# Antibody Fv substitutions against general vesicular transport factor p115

Target, p115: MNFLRGVMGGQQSSGVQPSGAETIQKLCDRVASSTLLDDRRDAVRALKSLSKKYRLEVGTQAMDHLLNVLQTDRADSEIIGYALDTLYNVLSNDAEEAGKS

Starting heavy (HC) and light (LC) chains, each numbered sequentially: VH: DVQLQESGPSLVKPSQTLSLTCSVTGDSIEIDRWSWIRKFPGNRLEYMGFVDPEGESYYNPSLKSRISITRDTSKNQYYLDLNSVTTEDTATYYCANLYEAYWGQGTLVTVSA VL: DIVLTQSPATLSVTPGNSVSLSCRASQSYSKYFHWYQQKSHESPRLLIKYISQLMSGIPSRFSGSGSGTDFTLSINSVETEDFGMYFCQQGNRYSSTFGGGTKLEIK

Structure prediction before any mutation:
Amino acid sequence: MNFLRGVMGGQQSSGVQPSGAETIQKLCDRVASSTLLDDRRDAVRALKSLSKKYRLEVGTQAMDHLLNVLQTDRADSEIIGYALDTLYNVLSNDAEEAGKS
Amino acid sequence: DVQLQESGPSLVKPSQTLSLTCSVTGDSIEIDRWSWIRKFPGNRLEYMGFVDPEGESYYNPSLKSRISITRDTSKNQYYLDLNSVTTEDTATYYCANLYEAYWGQGTLVTVSA
Amino acid sequence: DIVLTQSPATLSVTPGNSVSLSCRASQSYSKYFHWYQQKSHESPRLLIKYISQLMSGIPSRFSGSGSGTDFTLSINSVETEDFGMYFCQQGNRYSSTFGGGTKLEIK
């Protein structure tokens, strides 16, 4: 699951919008590195929204970060709610993706 | 390499709807808050509102529901609609992502008969 | 709800001298307080975020400080490219406000 990290860190080609995987990695980095709760909360909220479209990428790239948020940001009900919603979206029993987690 | 570009009419008649588009390249509008800000003659800045990653919009109360900010993620664009304009809405309009400090170049919109 | 009052409205300075620009909030809010520069016919440029964090590419002669309701942008040894408008900004989760601006002009 870390083979994309080197690619994401190196290049944004074409000058159009980044891939879903690149965008998700940017958010994961913010969750991991920001010292400000509001910035982490906004990043997890964005991961929730992206999990509806990029379920596999969020599941593979963000899982550990979301689990860490559930352990470390427990005092904020909103970030916890977004993290749980994201996990629900990633882990739901959709027939297309049920066997991949 | 991120660019924001405002587009739309430069002249709008009073009582009409002012409609602007922000086209974003180099980053996705599916994340962050994407804002509209305007600068009046006399250099006062007014924050107008934003759209968030879930497509929810939040507005400056002074614009009292005559504002609408929307997005189209398939085009990577977001929009401003300002209804029932008057000459007091004459301003330079900017699209912006304030978290990343990205700003468009601004577009002057004149409201005049 | 938060009103940001910038002073002075205009500040005339000879290049090489140092200046301080003041911004006062109507109530103590948070560390989400930022400073922007805007030159004629340009978009605003973020100088300092979170009260005192200098943005990459901004000269070190700029610095920010403050707490509670009183915030200051300092420019040591003003250069000719520094003339223009300076705005403070403060936000919450759902809204943001800008101060009225300080015009920095050549004396």

All structures and outcomes here were computed, not measured in an experiment.

## Trial 1: LC Y32R

LC Y32R was predicted to be advantageous and became the reference, the design used for subsequent substitutions and comparisons. The CDR-L1 tyrosine had hydrogen-bonded to target D38. Arginine still lay against D38 and formed salt bridges with target D39 and D42, suggesting that this acidic patch suited a positive charge.

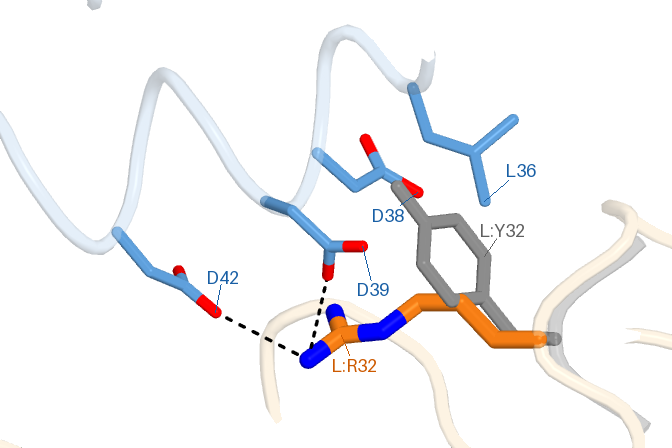
LC Y32R near target L36, D38, D39 and D42 (blue), with the old side chain (gray) overlaid on the pose of the new one (orange). In every panel, a dashed line is a polar contact in that particular model; some don't hold up in repeat predictions, and the text doesn't count them.

## Trial 2: LC K31E

LC K31E was predicted to be tolerated, with no real change, so the reference stayed. Lysine and glutamate both rested against target L36, and charge seemed to matter little at this CDR-L1 position.

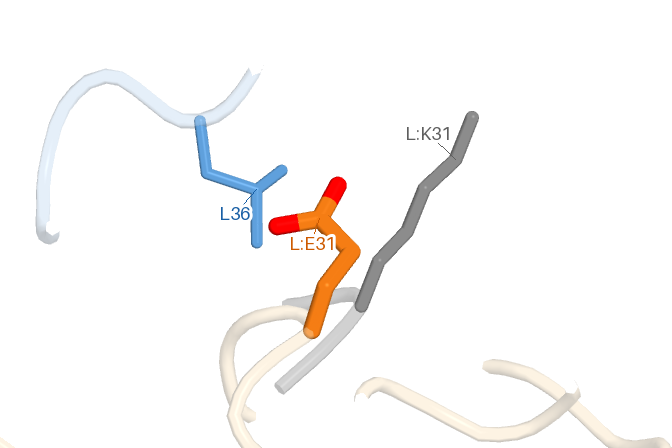
LC K31E beside target L36.

## Trial 3: HC Y99R, HC A101G and LC S30D

Together, HC Y99R, HC A101G and LC S30D were predicted to be advantageous, and all were carried forward. In CDR-H3, the tyrosine had contacted target R30 and D39, while arginine lay against R30 despite their like charges. Neither HC G101 nor LC D30 touched the target consistently.

Elsewhere, LC R32 gained a salt bridge to target D38 and the HC I31 backbone a hydrogen bond to target R30, while HC E100 lost its bridge to target K26. These mixed changes singled out no one substitution as the cause.

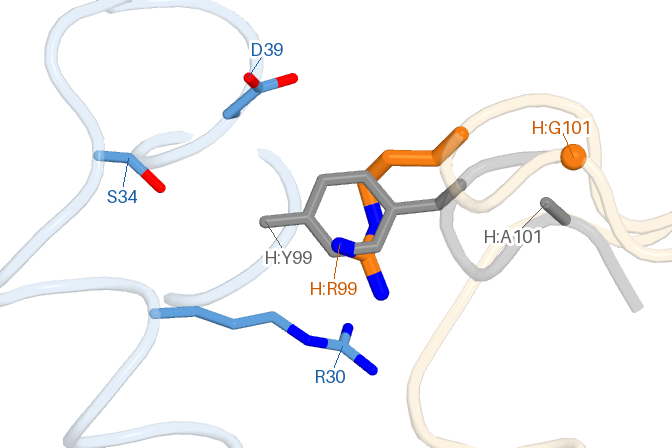
HC Y99R and A101G with target R30, S34 and D39.

## Trial 4: HC P53M

Predicted to be advantageous, HC P53M joined the reference. The CDR-H2 proline had touched target A46 and made a backbone hydrogen bond to target S49. Methionine gave up that bond but stretched across target D42, R45 and A46, and HC R99 gained a salt bridge to target D39. The longer, flexible side chain probably fitted this helical surface more fully.

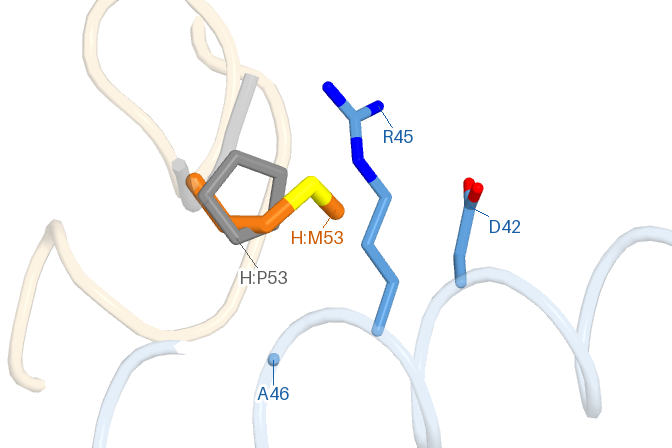
HC P53M with target D42, R45 and A46.

## Trial 5: HC E30W

HC E30W was predicted to be damaging and was dropped. The CDR-H1 glutamate had contacted target L50 and formed a salt bridge with K53. Tryptophan covered both and hydrogen-bonded to target S49, but this apparently did not repay the lost charge pair.

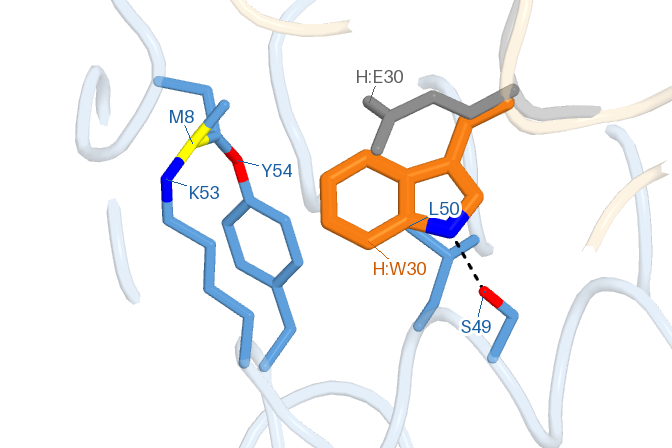
HC E30W near target S49, L50 and K53.

## Trial 6: HC D32N

The prediction for HC D32N was damaging, so aspartate stayed. Its salt bridge from CDR-H1 to target R30 became a hydrogen bond. Because asparagine is similar in size but neutral, the missing charge was the likely cause.

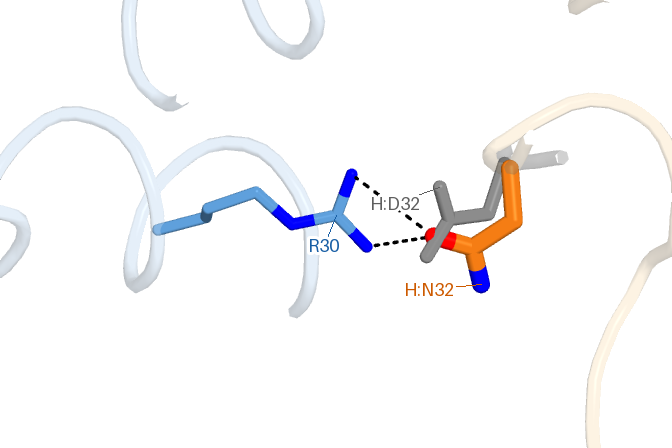
HC D32N beside target R30.

## Trial 7: HC R33Y

HC R33Y was predicted to be severely damaging and was discarded. Tyrosine replaced the CDR-H1 arginine's salt bridge to target D42 with hydrogen bonds to target D42 and R45. HC D32 and E100 also lost their bridges to target R30, so the cost may have spread beyond the substituted site.

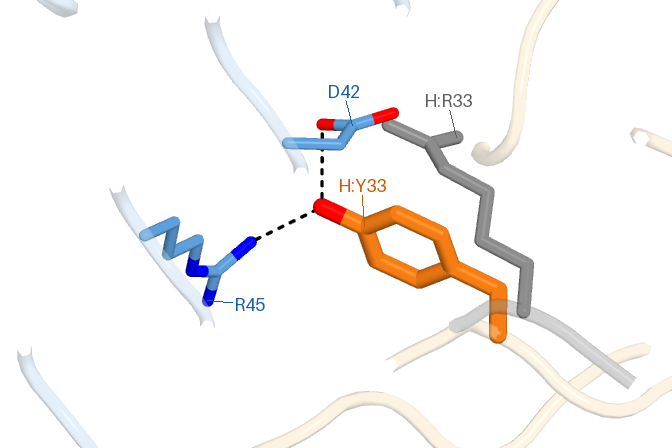
HC R33Y with target D42 and R45.

## Trial 8: HC D32T, HC R33W and LC R93S

Combining HC D32T, HC R33W and LC R93S was predicted to be highly damaging, and none was kept. Their respective salt bridges to target R30, D42 and E78 vanished. Tryptophan still leaned on D42, but the threonine and the CDR-L3 serine had no lasting contact. Lost charge pairing was a plausible explanation, though each substitution's share was unknown.

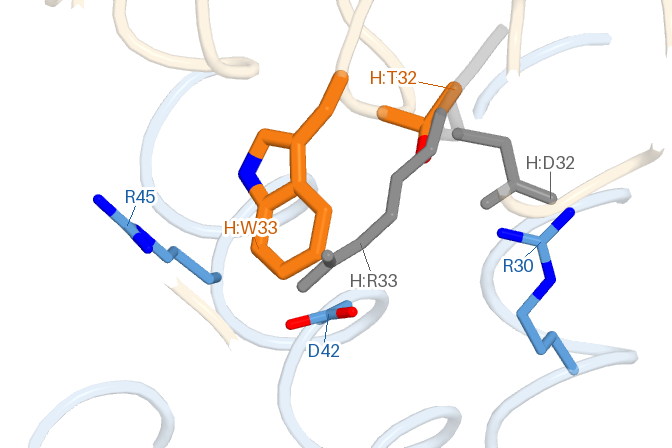
HC R33W and D32T with target R30, D42 and R45.

## Trial 9: HC D52T

HC D52T was predicted to be tolerated, coming out about level with the reference, which stood. The CDR-H2 aspartate had formed a salt bridge with target R45, whereas threonine only grazed it. The bridge may have been dispensable because HC E54 also paired with R45.

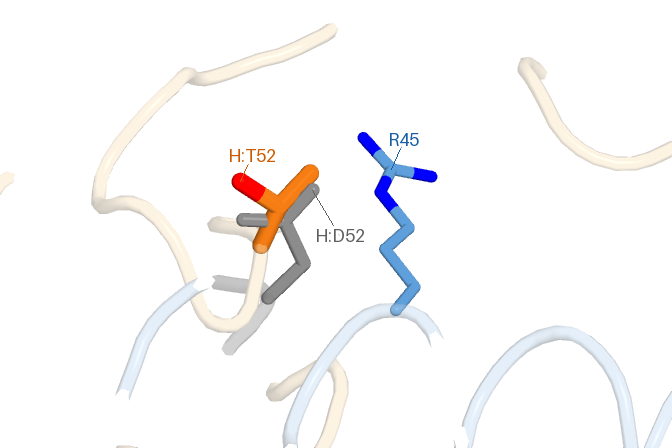
HC D52T beside target R45.

## Trial 10: HC D52E

With HC D52E, the prediction was neutral, and the substitution was not adopted. Glutamate preserved the bridge to target R45, and its extra length offered no evident benefit.

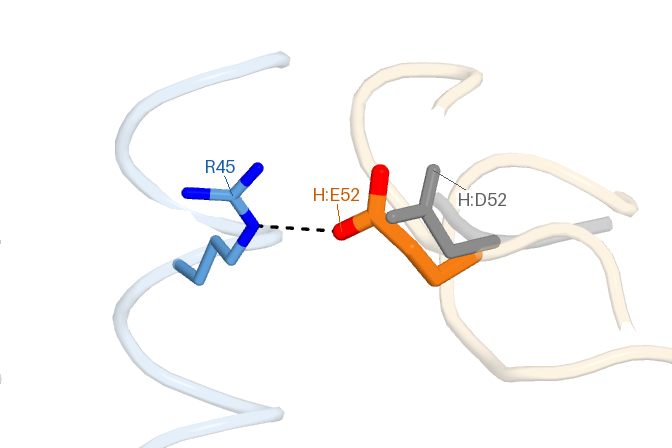
HC D52E beside target R45.

## Trial 11: LC K31V

LC K31V was predicted to be tolerated without gain, leaving the reference unchanged. Both lysine and valine merely brushed target L36, consistent with a position at the edge of the interface.

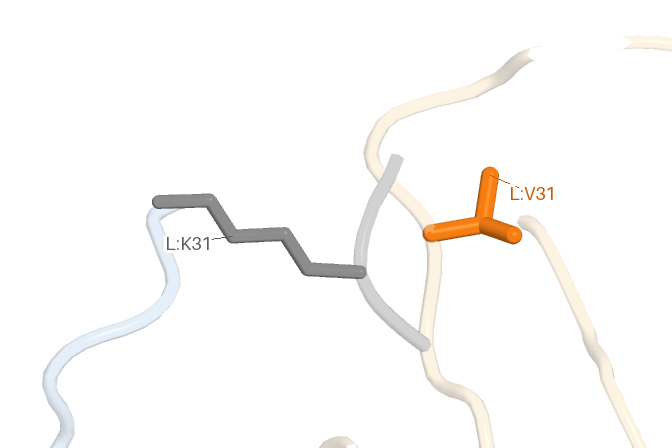
LC K31V, with the old binder overlaid on the new pose and no target residue near enough to draw.

## Trial 12: HC R99L

HC R99L was predicted to be damaging and was set aside. In the reference, this arginine bridged to target D39 and D42, while leucine only skimmed target R30 and D39. Pairing with those acids seemed to outweigh any repulsion from R30.

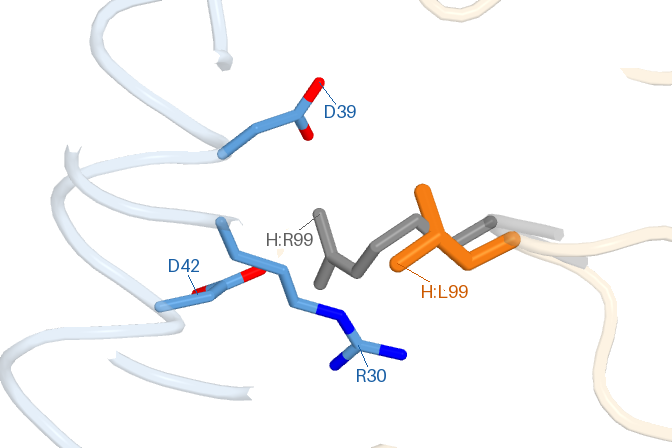
HC R99L with target R30, D39 and D42.

## Trial 13: HC M53P, HC R99K and LC R32Y

As a set, HC M53P, HC R99K and LC R32Y were predicted to be strongly damaging, so the reference held. Of methionine's target contacts, proline retained only A46. Lysine bridged to target D39 but not D42, and tyrosine exchanged a bridge to D39 for contact with target D38. Thinner coverage of the acidic patch probably contributed, but lysine's own effect could not be separated.

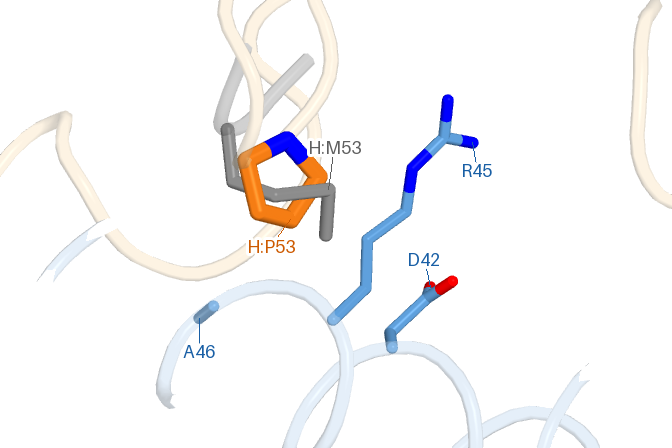
HC M53P with target D42, R45 and A46.

## Trial 14: HC I31Q, HC D52Y and LC R93H

HC I31Q, HC D52Y and LC R93H were jointly predicted to be very damaging and went no further. The CDR-H1 isoleucine had nestled against target K26 and L27, while the aspartate and arginine had paired with target R45 and E78. The variant could not be placed reliably on the target, so its contacts could not explain the result.

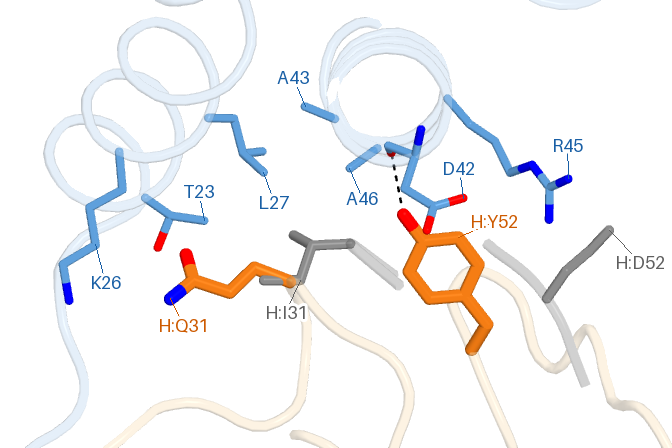
HC I31Q and D52Y with target residues including K26, L27, D42 and R45.

## Trial 15: HC G26R

Predicted to be tolerated but no improvement, HC G26R was not retained. The CDR-H1 glycine had lightly touched target V16, P18 and K26. Arginine made a backbone-to-backbone hydrogen bond with V16, which needs no side chain and which glycine had also made in the starting design.

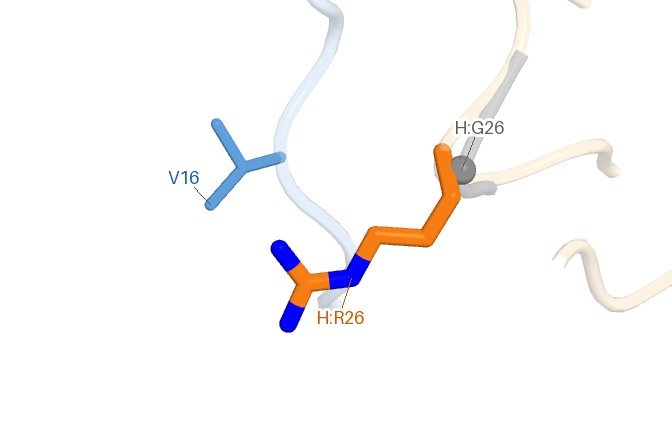
HC G26R near target V16, with the old binder overlaid on the new pose.

## Trial 16: HC D27H

HC D27H was predicted to be damaging, and the reference remained. The CDR-H1 aspartate had formed a salt bridge with target K26, whereas histidine made only glancing contact with target Q17, P18 and K26. HC R99 also lost its bridge to target D39, so both losses may have mattered.

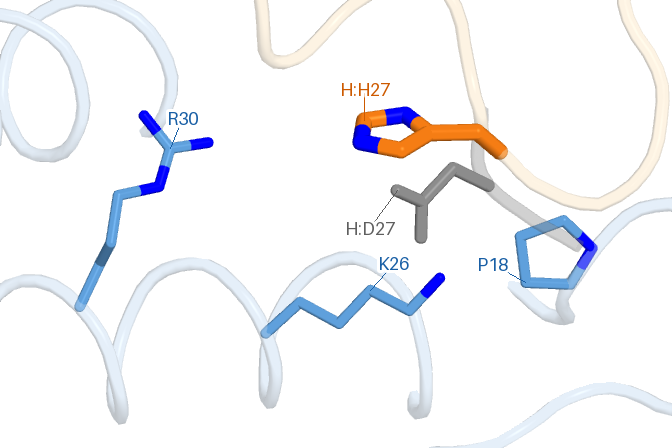
HC D27H with target P18, K26 and R30.

## Trial 17: HC M53P, HC R99Y and LC R32Y

Restoring starting residues through HC M53P, HC R99Y and LC R32Y was predicted to be severely damaging, and the set was dropped. Proline regained its backbone hydrogen bond to target S49 but lacked methionine's reach to D42 and R45. Both tyrosines contacted the target, yet the arginines' salt bridges were gone. HC G101 and LC D30 were still present and evidently could not sustain the predicted gain alone.

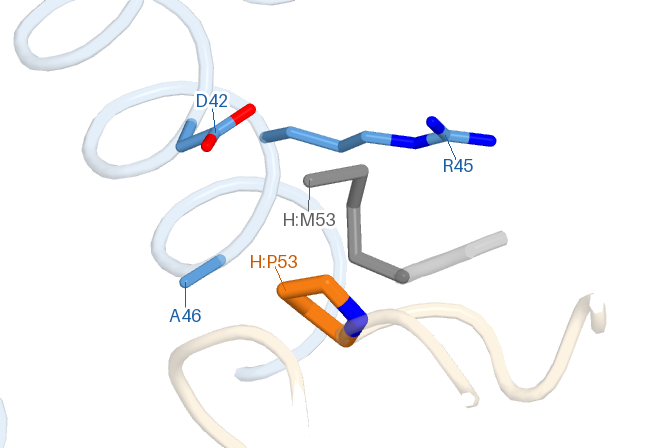
HC M53P near target D42, R45 and A46.

## The final design and what the predictions favored

The best design came from trial 4 and carried HC P53M, Y99R and A101G with LC S30D and Y32R. It was predicted to be far better than the start, with a confidently modelled interface.

Final sequences: VH: DVQLQESGPSLVKPSQTLSLTCSVTGDSIEIDRWSWIRKFPGNRLEYMGFVDMEGESYYNPSLKSRISITRDTSKNQYYLDLNSVTTEDTATYYCANLREGYWGQGTLVTVSA VL: DIVLTQSPATLSVTPGNSVSLSCRASQSYDKRFHWYQQKSHESPRLLIKYISQLMSGIPSRFSGSGSGTDFTLSINSVETEDFGMYFCQQGNRYSSTFGGGTKLEIK

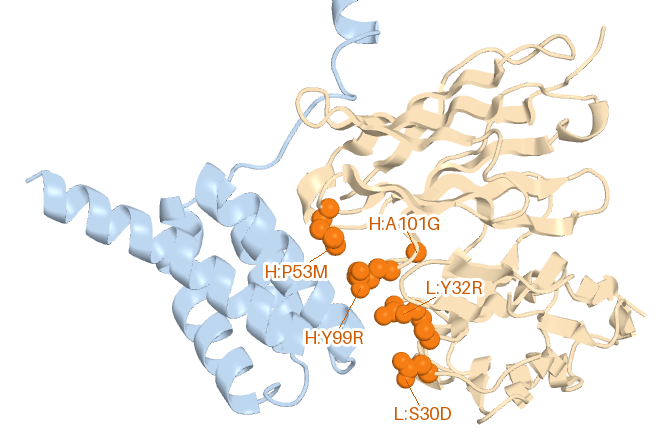
The whole final complex, with the target pale blue, the binder pale orange and side chains that differ from the start as orange spheres.

The predictions chiefly favored matching local charge. The target's acidic patch at D38, D39 and D42 suited arginines at HC 33, HC 99 and LC 32. Its basic K26, R30 and K53 suited the carboxylates of HC D27, D32 and E30, respectively. At HC 53, flexible methionine was preferred over proline along target D42, R45 and A46.

Hydrophobic HC I31 and the salt bridge from LC R93 to target E78 looked worth preserving, though both were changed only in combinations. HC E54, HC N76, HC E100 and LC Y50 also made contacts but went untested. HC 26, HC 52 and LC 31 accepted the single substitutions tried, without benefit.

The predictions argued against trading the key charged residues for neutral or aromatic ones, even when the replacement offered hydrogen bonds or broader contact.